Student: Which surface does the binder cover? The target is a Streptomyces protein containing a chitin-binding type-2 domain, or possibly one domain of it.

Target sequence: MTFLRNAAAAAAIAITTLAGLAAPAGADPAPKTAEAQATSTDGQSKTSTAGLSSSLFANTPVQRASSSAKPELAAANCWNGRTSGGRNFFMTCRARSYHVYVDCTNGRHLFPETFSGQWNFRLTCPAGTRAVWGGSW

Starting minibinder: DENLSFDEAADLLAEEMAEYGEEAAQLVRLFIAVHSEDISYSDIVNSPQYQAIRRAVEEGDEERLKELSEEIKEEARRQYEEAQQ

The two are predicted to dock like this:
Amino acid sequence: MTFLRNAAAAAAIAITTLAGLAAPAGADPAPKTAEAQATSTDGQSKTSTAGLSSSLFANTPVQRASSSAKPELAAANCWNGRTSGGRNFFMTCRARSYHVYVDCTNGRHLFPETFSGQWNFRLTCPAGTRAVWGGSW
Amino acid sequence: DENLSFDEAADLLAEEMAEYGEEAAQLVRLFIAVHSEDISYSDIVNSPQYQAIRRAVEEGDEERLKELSEEIKEEARRQYEEAQQ
Repeated sequence: MTFLRNAAAAAAIAITTLAGLAAPAGADPAPKTAEAQATSTDGQSKTSTAGLSSSLFANTPVQRASSSAKPELAAANCWNGRTSGGRNFFMTCRARSYHVYVDCTNGRHLFPETFSGQWNFRLTCPAGTRAVWGGSW
Repeated sequence: DENLSFDEAADLLAEEMAEYGEEAAQLVRLFIAVHSEDISYSDIVNSPQYQAIRRAVEEGDEERLKELSEEIKEEARRQYEEAQQ
């Protein structure tokens, strides 16, 4: 059935090609959105998106993730924060109720999704930007 | 210390700056993010730009930090615009 949908996608490929050609000069760039991919310790998954919320230095009450791998040493809700110089920021968070954010080179992205319990996060900055850091709010 | 991974070294630099405030740590992380594709960790710490950031932080020169922050944000904006092409 995937190939039947791909045959419809072949017609959609022509439509996609026309859509790309139909708006070459007037096409706006994709929205500047960050993406959250969360996996709970029992294997549940969630995804969420966040548009640009503010500049990196806005006075937003956030709690930056600790880089420590040891949660008992972290003062914040989030630990094991890291990035490899790409678009992704990784961390683990645990709280009864919290939100997450990622700072990208274009600004701060606050995710409106509420999380509860312990989740491992991959926060992906918009194309053309890089991950700076992240945490909870 | 010299055998740290890039992420470990970047975190060490940012945590050293956090003693001066979270804004200083954020600035260092932004600088590292802007330059991470083009240079090694050793090149980052020896660069004049990083050394200017450290001096301004250590001296508490808030006007200089604001100027450096705007320069780094401008470079990030240029990189974003180039990636859109």

Tutor: It covers a patch of strands and loops, with the target's hydrophobic Leu56, Phe57, Val132 and Trp133 near its charged Arg64, Asp103 and Arg130. The binder's second helix supplies most contacts, with others from the first and fifth. All structures and binding effects here are computed, not measured. Each variant is compared with the parent sequence, the best design so far.

Student: What does the swap Q79N do in the binder's fifth helix?

Tutor: Computed binding goes down, and the parent sequence stays. Gln79 only grazes the target's Gly128 and Arg130, and the shorter asparagine variant cannot be placed reliably. Such faint contacts don't explain the drop.

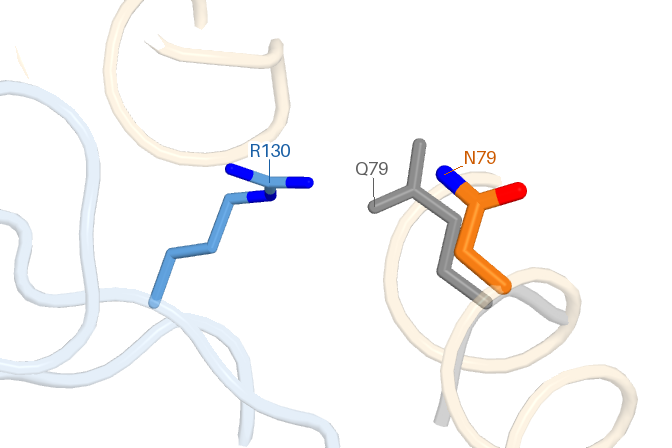
Q79N near the target's Arg130, overlaid on the earlier pose, with the old side chain gray, the new one orange and target residues blue. Throughout, dashed lines are the polar contacts of just the one model drawn; only those that persist from model to model count as bonds in the text.

Student: And L30I/A33G, in the second helix?

Tutor: The predicted effect is strongly negative, with no dependable placement. The binder's Leu30 nestles among the target's Leu56, Phe57, Thr105 and Val132, and Ala33 also meets Val132. Isoleucine branches closer to the backbone, while glycine removes a methyl group and loosens helices. Either could be responsible.

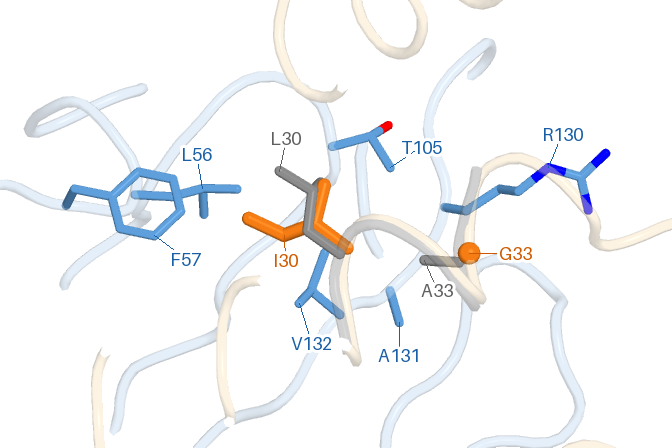
L30I/A33G on the earlier pose, with the target's Leu56, Phe57, Thr105 and Val132.

Student: What about L30P?

Tutor: It is predicted to bind far more weakly, and its position on the target is uncertain. Proline lacks leucine's reach and cannot donate a backbone hydrogen bond, so it probably both empties the hydrophobic patch and distorts the helix.

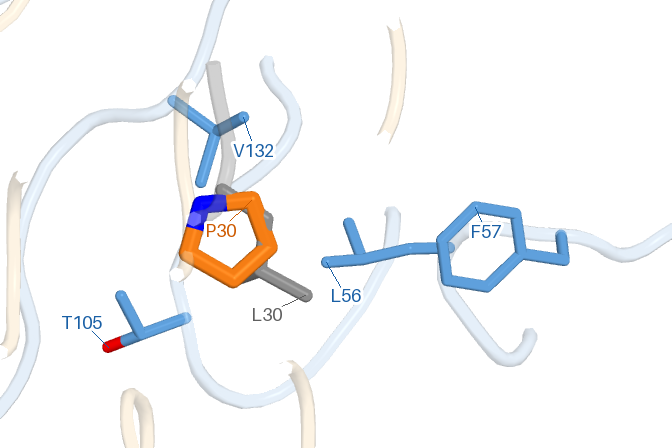
L30P on the earlier pose, beside the target's Leu56, Phe57, Thr105 and Val132.

Student: How does E16L/Q26N fare?

Tutor: Computed binding falls sharply, leaving no clear binding arrangement. The binder's Glu16, in the first helix, has no lasting target contact. Its Gln26, in the second, lies against the target's Phe57 and Arg64 and hydrogen-bonds to Asp103. Asparagine may be too short for that bond, though Leu16 could also matter.

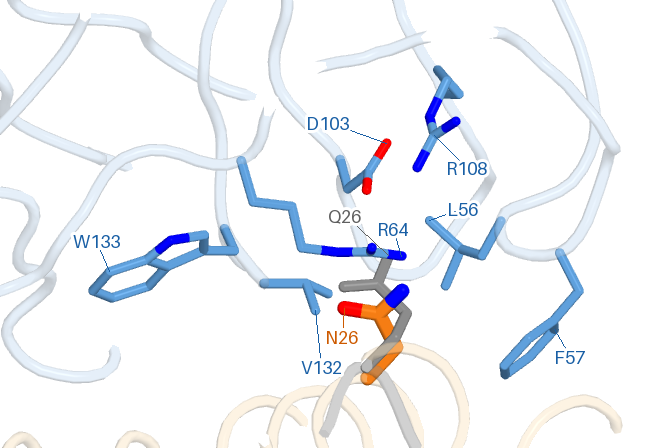
Q26N on the earlier pose, facing the target's Phe57, Arg64 and Asp103.

Student: What happens with E23L/K73I?

Tutor: This is expected to be a much weaker binder. The binder's Glu23, in the second helix, brushes the target's Phe57, while Lys73 leans on it from the fifth. The variant's placement is unreliable, so I cannot say why two hydrophobic replacements do poorly beside an aromatic ring.

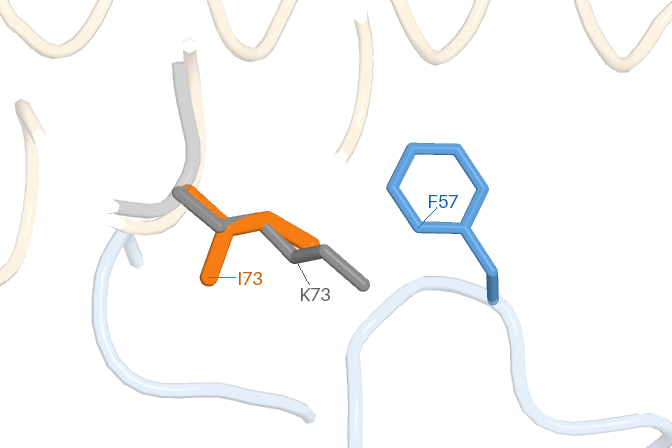
K73I on the earlier pose, next to the target's Phe57.

Student: And R29A?

Tutor: That swap is predicted to be very harmful, with no settled position on the target. The binder's Arg29, in the second helix, rests against the target's Trp133. Arginine offers an aromatic ring a long chain and a flat, charged tip, and alanine presumably cannot replace that contact.

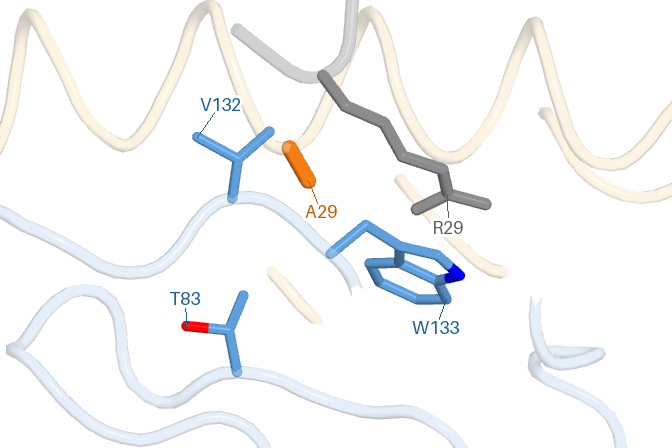
R29A with the target's Thr83, Val132 and Trp133.

Student: What is the effect of E37L/Q84E?

Tutor: The predicted effect is heavily negative, and the arrangement becomes uncertain. The binder's Glu37, in a loop, forms a salt bridge with the target's Arg130, which leucine cannot do. Gln84, near the binder's end, just skims the target's Ala127. Losing the bridge is a plausible cause, but the swaps are not separated.

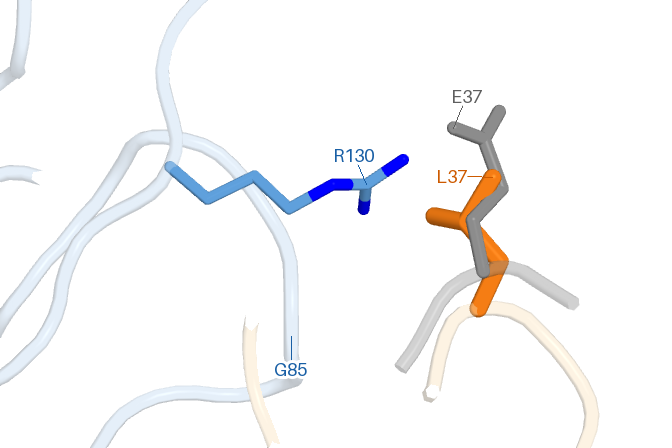
E37L on the earlier pose, near the target's Gly85 and Arg130.

Student: How about E23D/K73M?

Tutor: Computed binding goes up, and this becomes the parent sequence. The binder shifts, and Asp23 forms a salt bridge with the target's Arg64, where Glu23 only brushed Phe57. Met73 gives up lysine's Phe57 contact and lightly meets the target's Leu18. The binder's Phe6 gains contact with the target's Gly85, while Glu37 leaves Arg130. The new charge pairing may help, though neither swap can take sole credit.

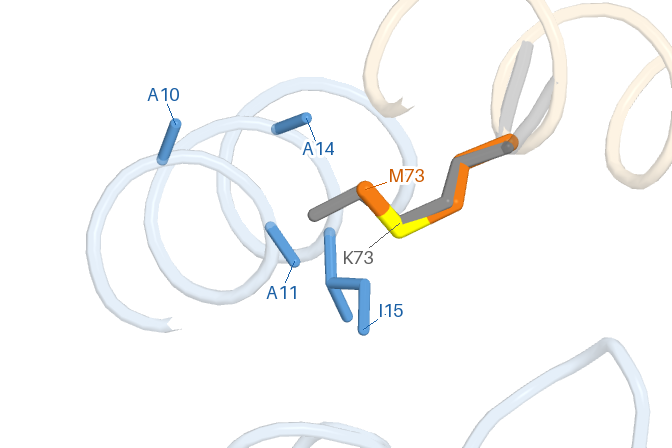
K73M with the old binder overlaid on the new pose, near the target's Ala10, Ala11, Ala14 and Ile15.

Student: What does S69T do?

Tutor: It is predicted to bind more tightly and is carried forward. Ser69, in the fifth helix, has no lasting contact, whereas Thr69 sits against the target's Ile15 and Leu18. Its extra methyl group plausibly suits these nonpolar neighbors. The binder also moves, and its Asp7 trades packing against the target's Thr83 for a hydrogen bond to the Ser84 backbone.

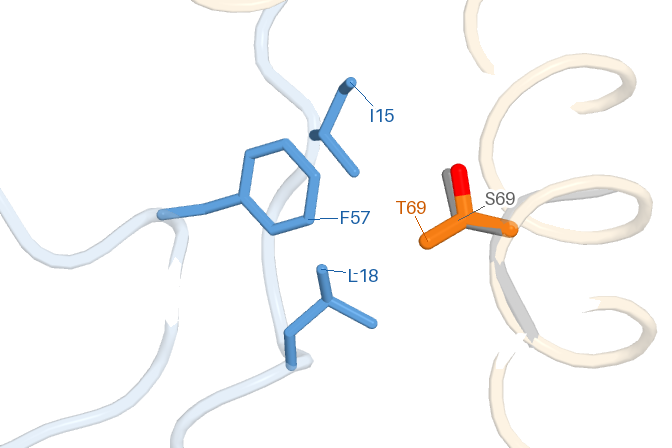
S69T with the old binder overlaid on the new pose, beside the target's Ile15, Leu18 and Phe57.

Student: And L27I/V57A?

Tutor: The pair is predicted to be harmful, so it is dropped. In the binder's second helix, Ile27 touches the target's Phe57 just as Leu27 does. The binder's own position 57, in the fourth helix, has no persistent target contact either way. The pose moves and Asp7 regains packing against Thr83, but these contacts don't account for the decline.

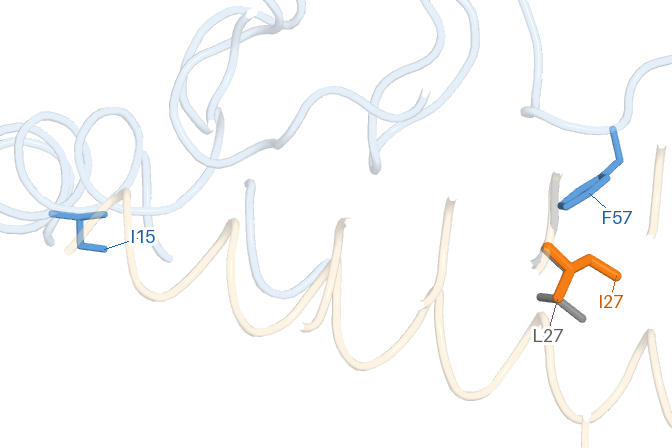
L27I with the target's Ile15 and Phe57.

Student: What comes of Q26N/K66S?

Tutor: Computed binding drops steeply. Asn26 keeps the target's Phe57 but loses glutamine's hydrogen bonds to Asp103 and the Leu56 backbone. In the fifth helix, Lys66 lies against the target's Thr17, whereas Ser66 merely grazes Ala7. The binder shifts, picking up the target's Leu4 and Arg5 but losing its Asp7 bond to Thr83 and its Glu22 bridge to Arg64. Both Asn26 variants suggest that reach matters here, although each carries another swap.

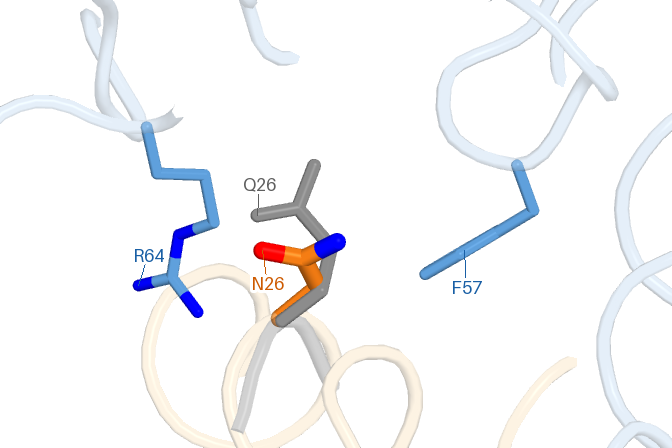
Q26N with the old binder overlaid on the new pose, near the target's Phe57 and Arg64.

Student: How does R29Q/A83K compare?

Tutor: It is expected to be a far weaker binder, with no trustworthy placement. Glutamine is shorter than Arg29 and uncharged, so, like alanine, it may serve the target's Trp133 poorly. Lysine also adds bulk and charge where the binder's Ala83 skims the target's Gly128.

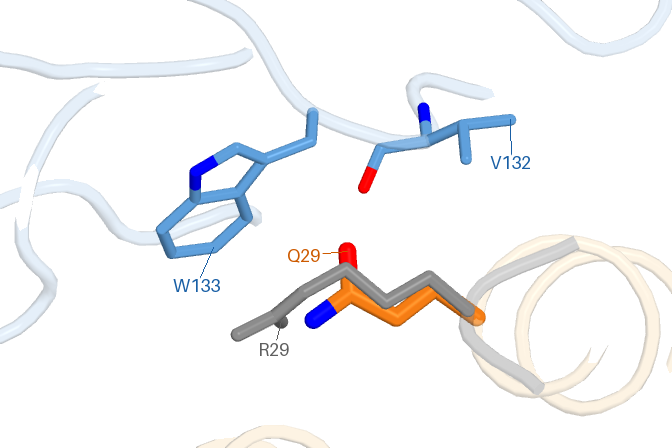
R29Q on the earlier pose, beside the target's Val132 and Trp133.

Student: What about L27N/E37N?

Tutor: The predicted effect is strongly negative, and the binder's location is unresolved. Its Glu37 has no stable contact in this parent sequence, but Leu27 lies against the target's Phe57. A polar asparagine there may be a poor partner for the ring.

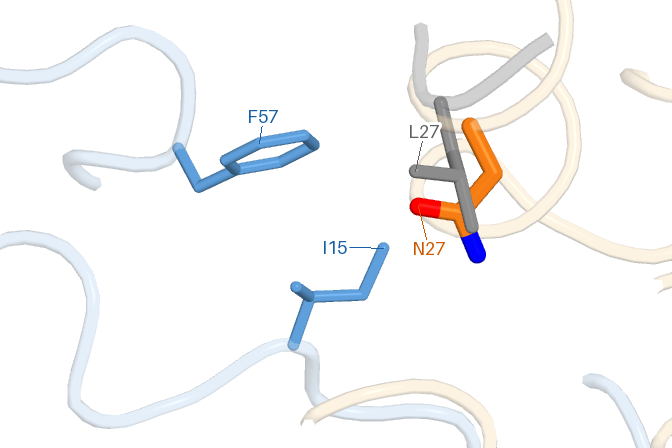
L27N on the earlier pose, with the target's Ile15 and Phe57.

Student: And L27Y/S36L?

Tutor: This variant is predicted to bind much more weakly and cannot be positioned with confidence. Tyrosine may crowd the space Leu27 occupies beside the target's Phe57. Meanwhile, the binder's loop residue Ser36 hydrogen-bonds to the target's Arg130 and Gly85 backbone, and leucine's side chain cannot make such bonds.

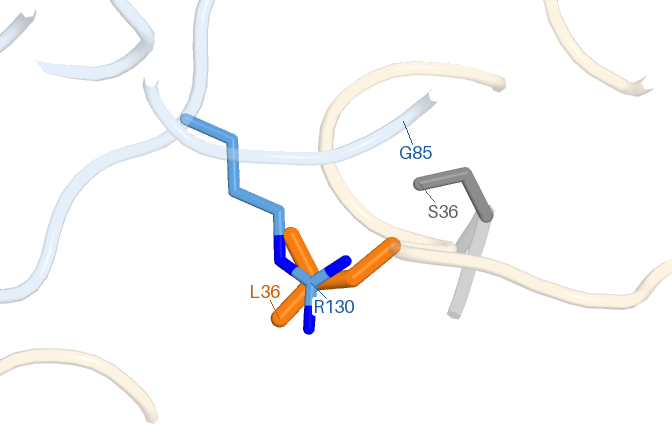
S36L on the earlier pose, near the target's Gly85 and Arg130.

Student: What does L30V do?

Tutor: Computed binding goes down. Here Leu30 meets the target's Leu56, Phe57 and Thr105, while Val30 keeps Leu56, adds Val132 and loses the others. As the binder shifts, its Thr69 reaches Phe57, Met73 reaches Leu56 and Asp7 settles against Thr83, without making up the difference. With the isoleucine and proline variants, this suggests that leucine's shape matters beyond being hydrophobic.

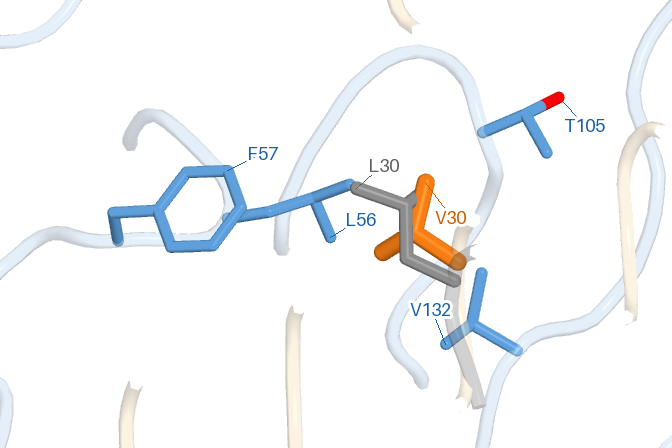
L30V among the target's Leu56, Phe57, Thr105 and Val132.

Student: How does D11M/A33G fare?

Tutor: The pair is predicted to be very harmful, and no reliable arrangement emerges. Methionine cannot reproduce the hydrogen bond from Asp11, in the binder's first helix, to the target's Ser67. Glycine again removes the methyl group facing the target's Val132, but its own share remains unknown.

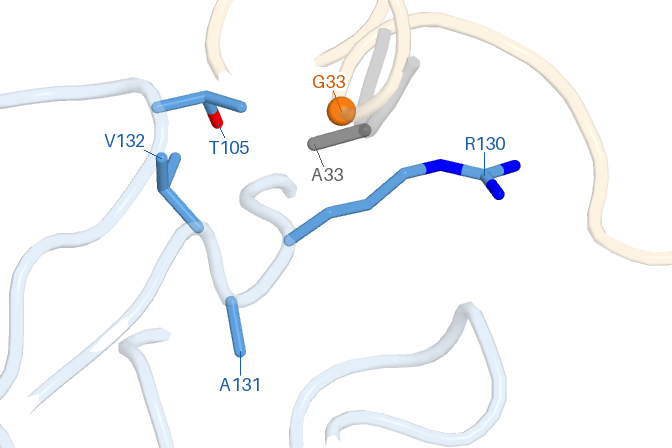
A33G on the earlier pose, with the target's Thr105, Arg130, Ala131 and Val132.

Student: What happens with Q26Y/T69R?

Tutor: This is expected to be a stronger binder, and it becomes the parent sequence. Tyr26 loses glutamine's bond to the target's Leu56 backbone but keeps a hydrogen bond to Asp103, and spreads across Phe57, Arg64, Asp103, Val132 and Trp133. A broad ring with a polar tip seems suited to this mixed surface. Arg69 lies against Phe57, replacing threonine's contacts with Ile15 and Leu18, so the credit cannot be divided.

The binder shifts too. Met73 gains Leu56 and Phe57, Leu27 leaves Phe57, Leu30 leaves Thr105, and Asp7 exchanges its Ser84 backbone bond for packing against Thr83.

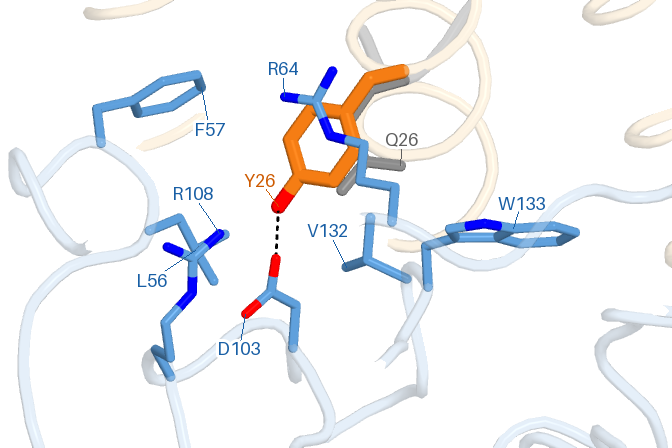
Q26Y with the old binder overlaid on the new pose, among the target's Phe57, Arg64, Asp103, Val132 and Trp133.

Student: And A33K/K66R?

Tutor: Computed binding goes far down, and the placement is uncertain. The binder's Lys66 now has no lasting contact, while Ala33 sits against the target's Val132. A long, charged lysine may not fit there, though Arg66 cannot be ruled out.

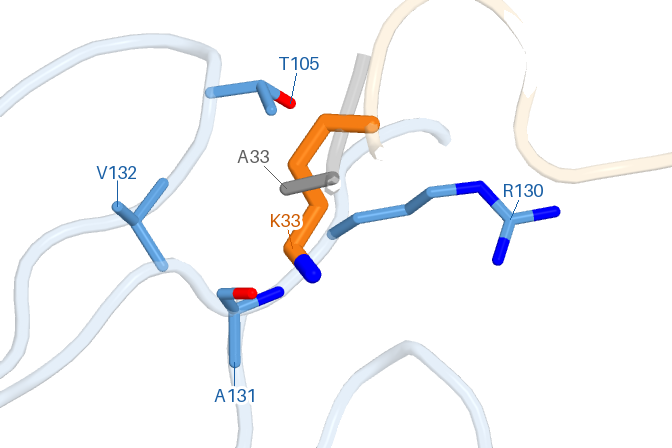
A33K on the earlier pose, near the target's Thr105, Arg130, Ala131 and Val132.

Student: Which design is best overall?

Tutor: The one carrying E23D/Q26Y/S69R/K73M relative to the start. It is predicted to bind far more tightly, with a confidently modelled interface.

Final sequence: DENLSFDEAADLLAEEMAEYGEDAAYLVRLFIAVHSEDISYSDIVNSPQYQAIRRAVEEGDEERLKELREEIMEEARRQYEEAQQ

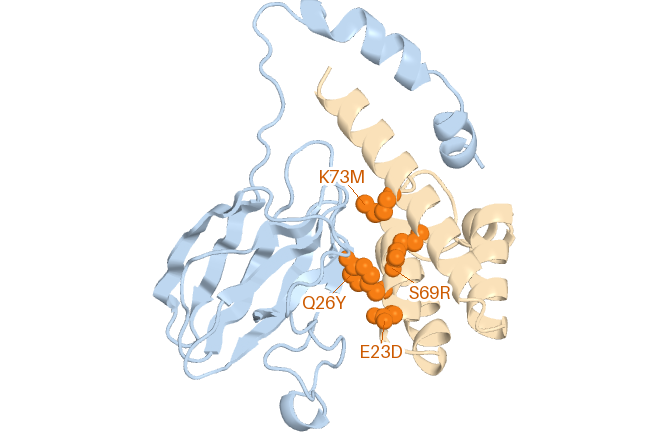
The final complex, with the target pale blue, the binder pale orange and side chains that differ from the start as orange spheres.

Student: So what does this target want from a binder?

Tutor: The predictions favor a second helix that covers the target's Phe57, Val132 and Trp133. On the binder, that means leucine at 30, arginine at 29 against Trp133, and a small alanine at 33 against Val132, with Val34 meeting Thr105. They also favor tyrosine at 26, bonding to the target's Asp103, and aspartate at 23, pairing with Arg64. From the fifth helix, the long side chains of Arg69 and Met73 cover Phe57, and Met73 also reaches Leu56. These four replacements arrive in pairs, so their individual worth is uncertain.

Around the edges, the binder's Asp7 hydrogen-bonds to the target's Thr83 and Gly85 backbone, Glu37 bonds to the Gly86 backbone, and Tyr80 rests against Lys32 and Thr129.

The predictions argue most directly against proline or valine at 30, alanine at 29 and asparagine at 79. On paired evidence only, they also discourage asparagine at 26, glycine or lysine at 33, replacing Leu27, and putting hydrophobic side chains in place of the polar Asp11, Ser36 or Glu37.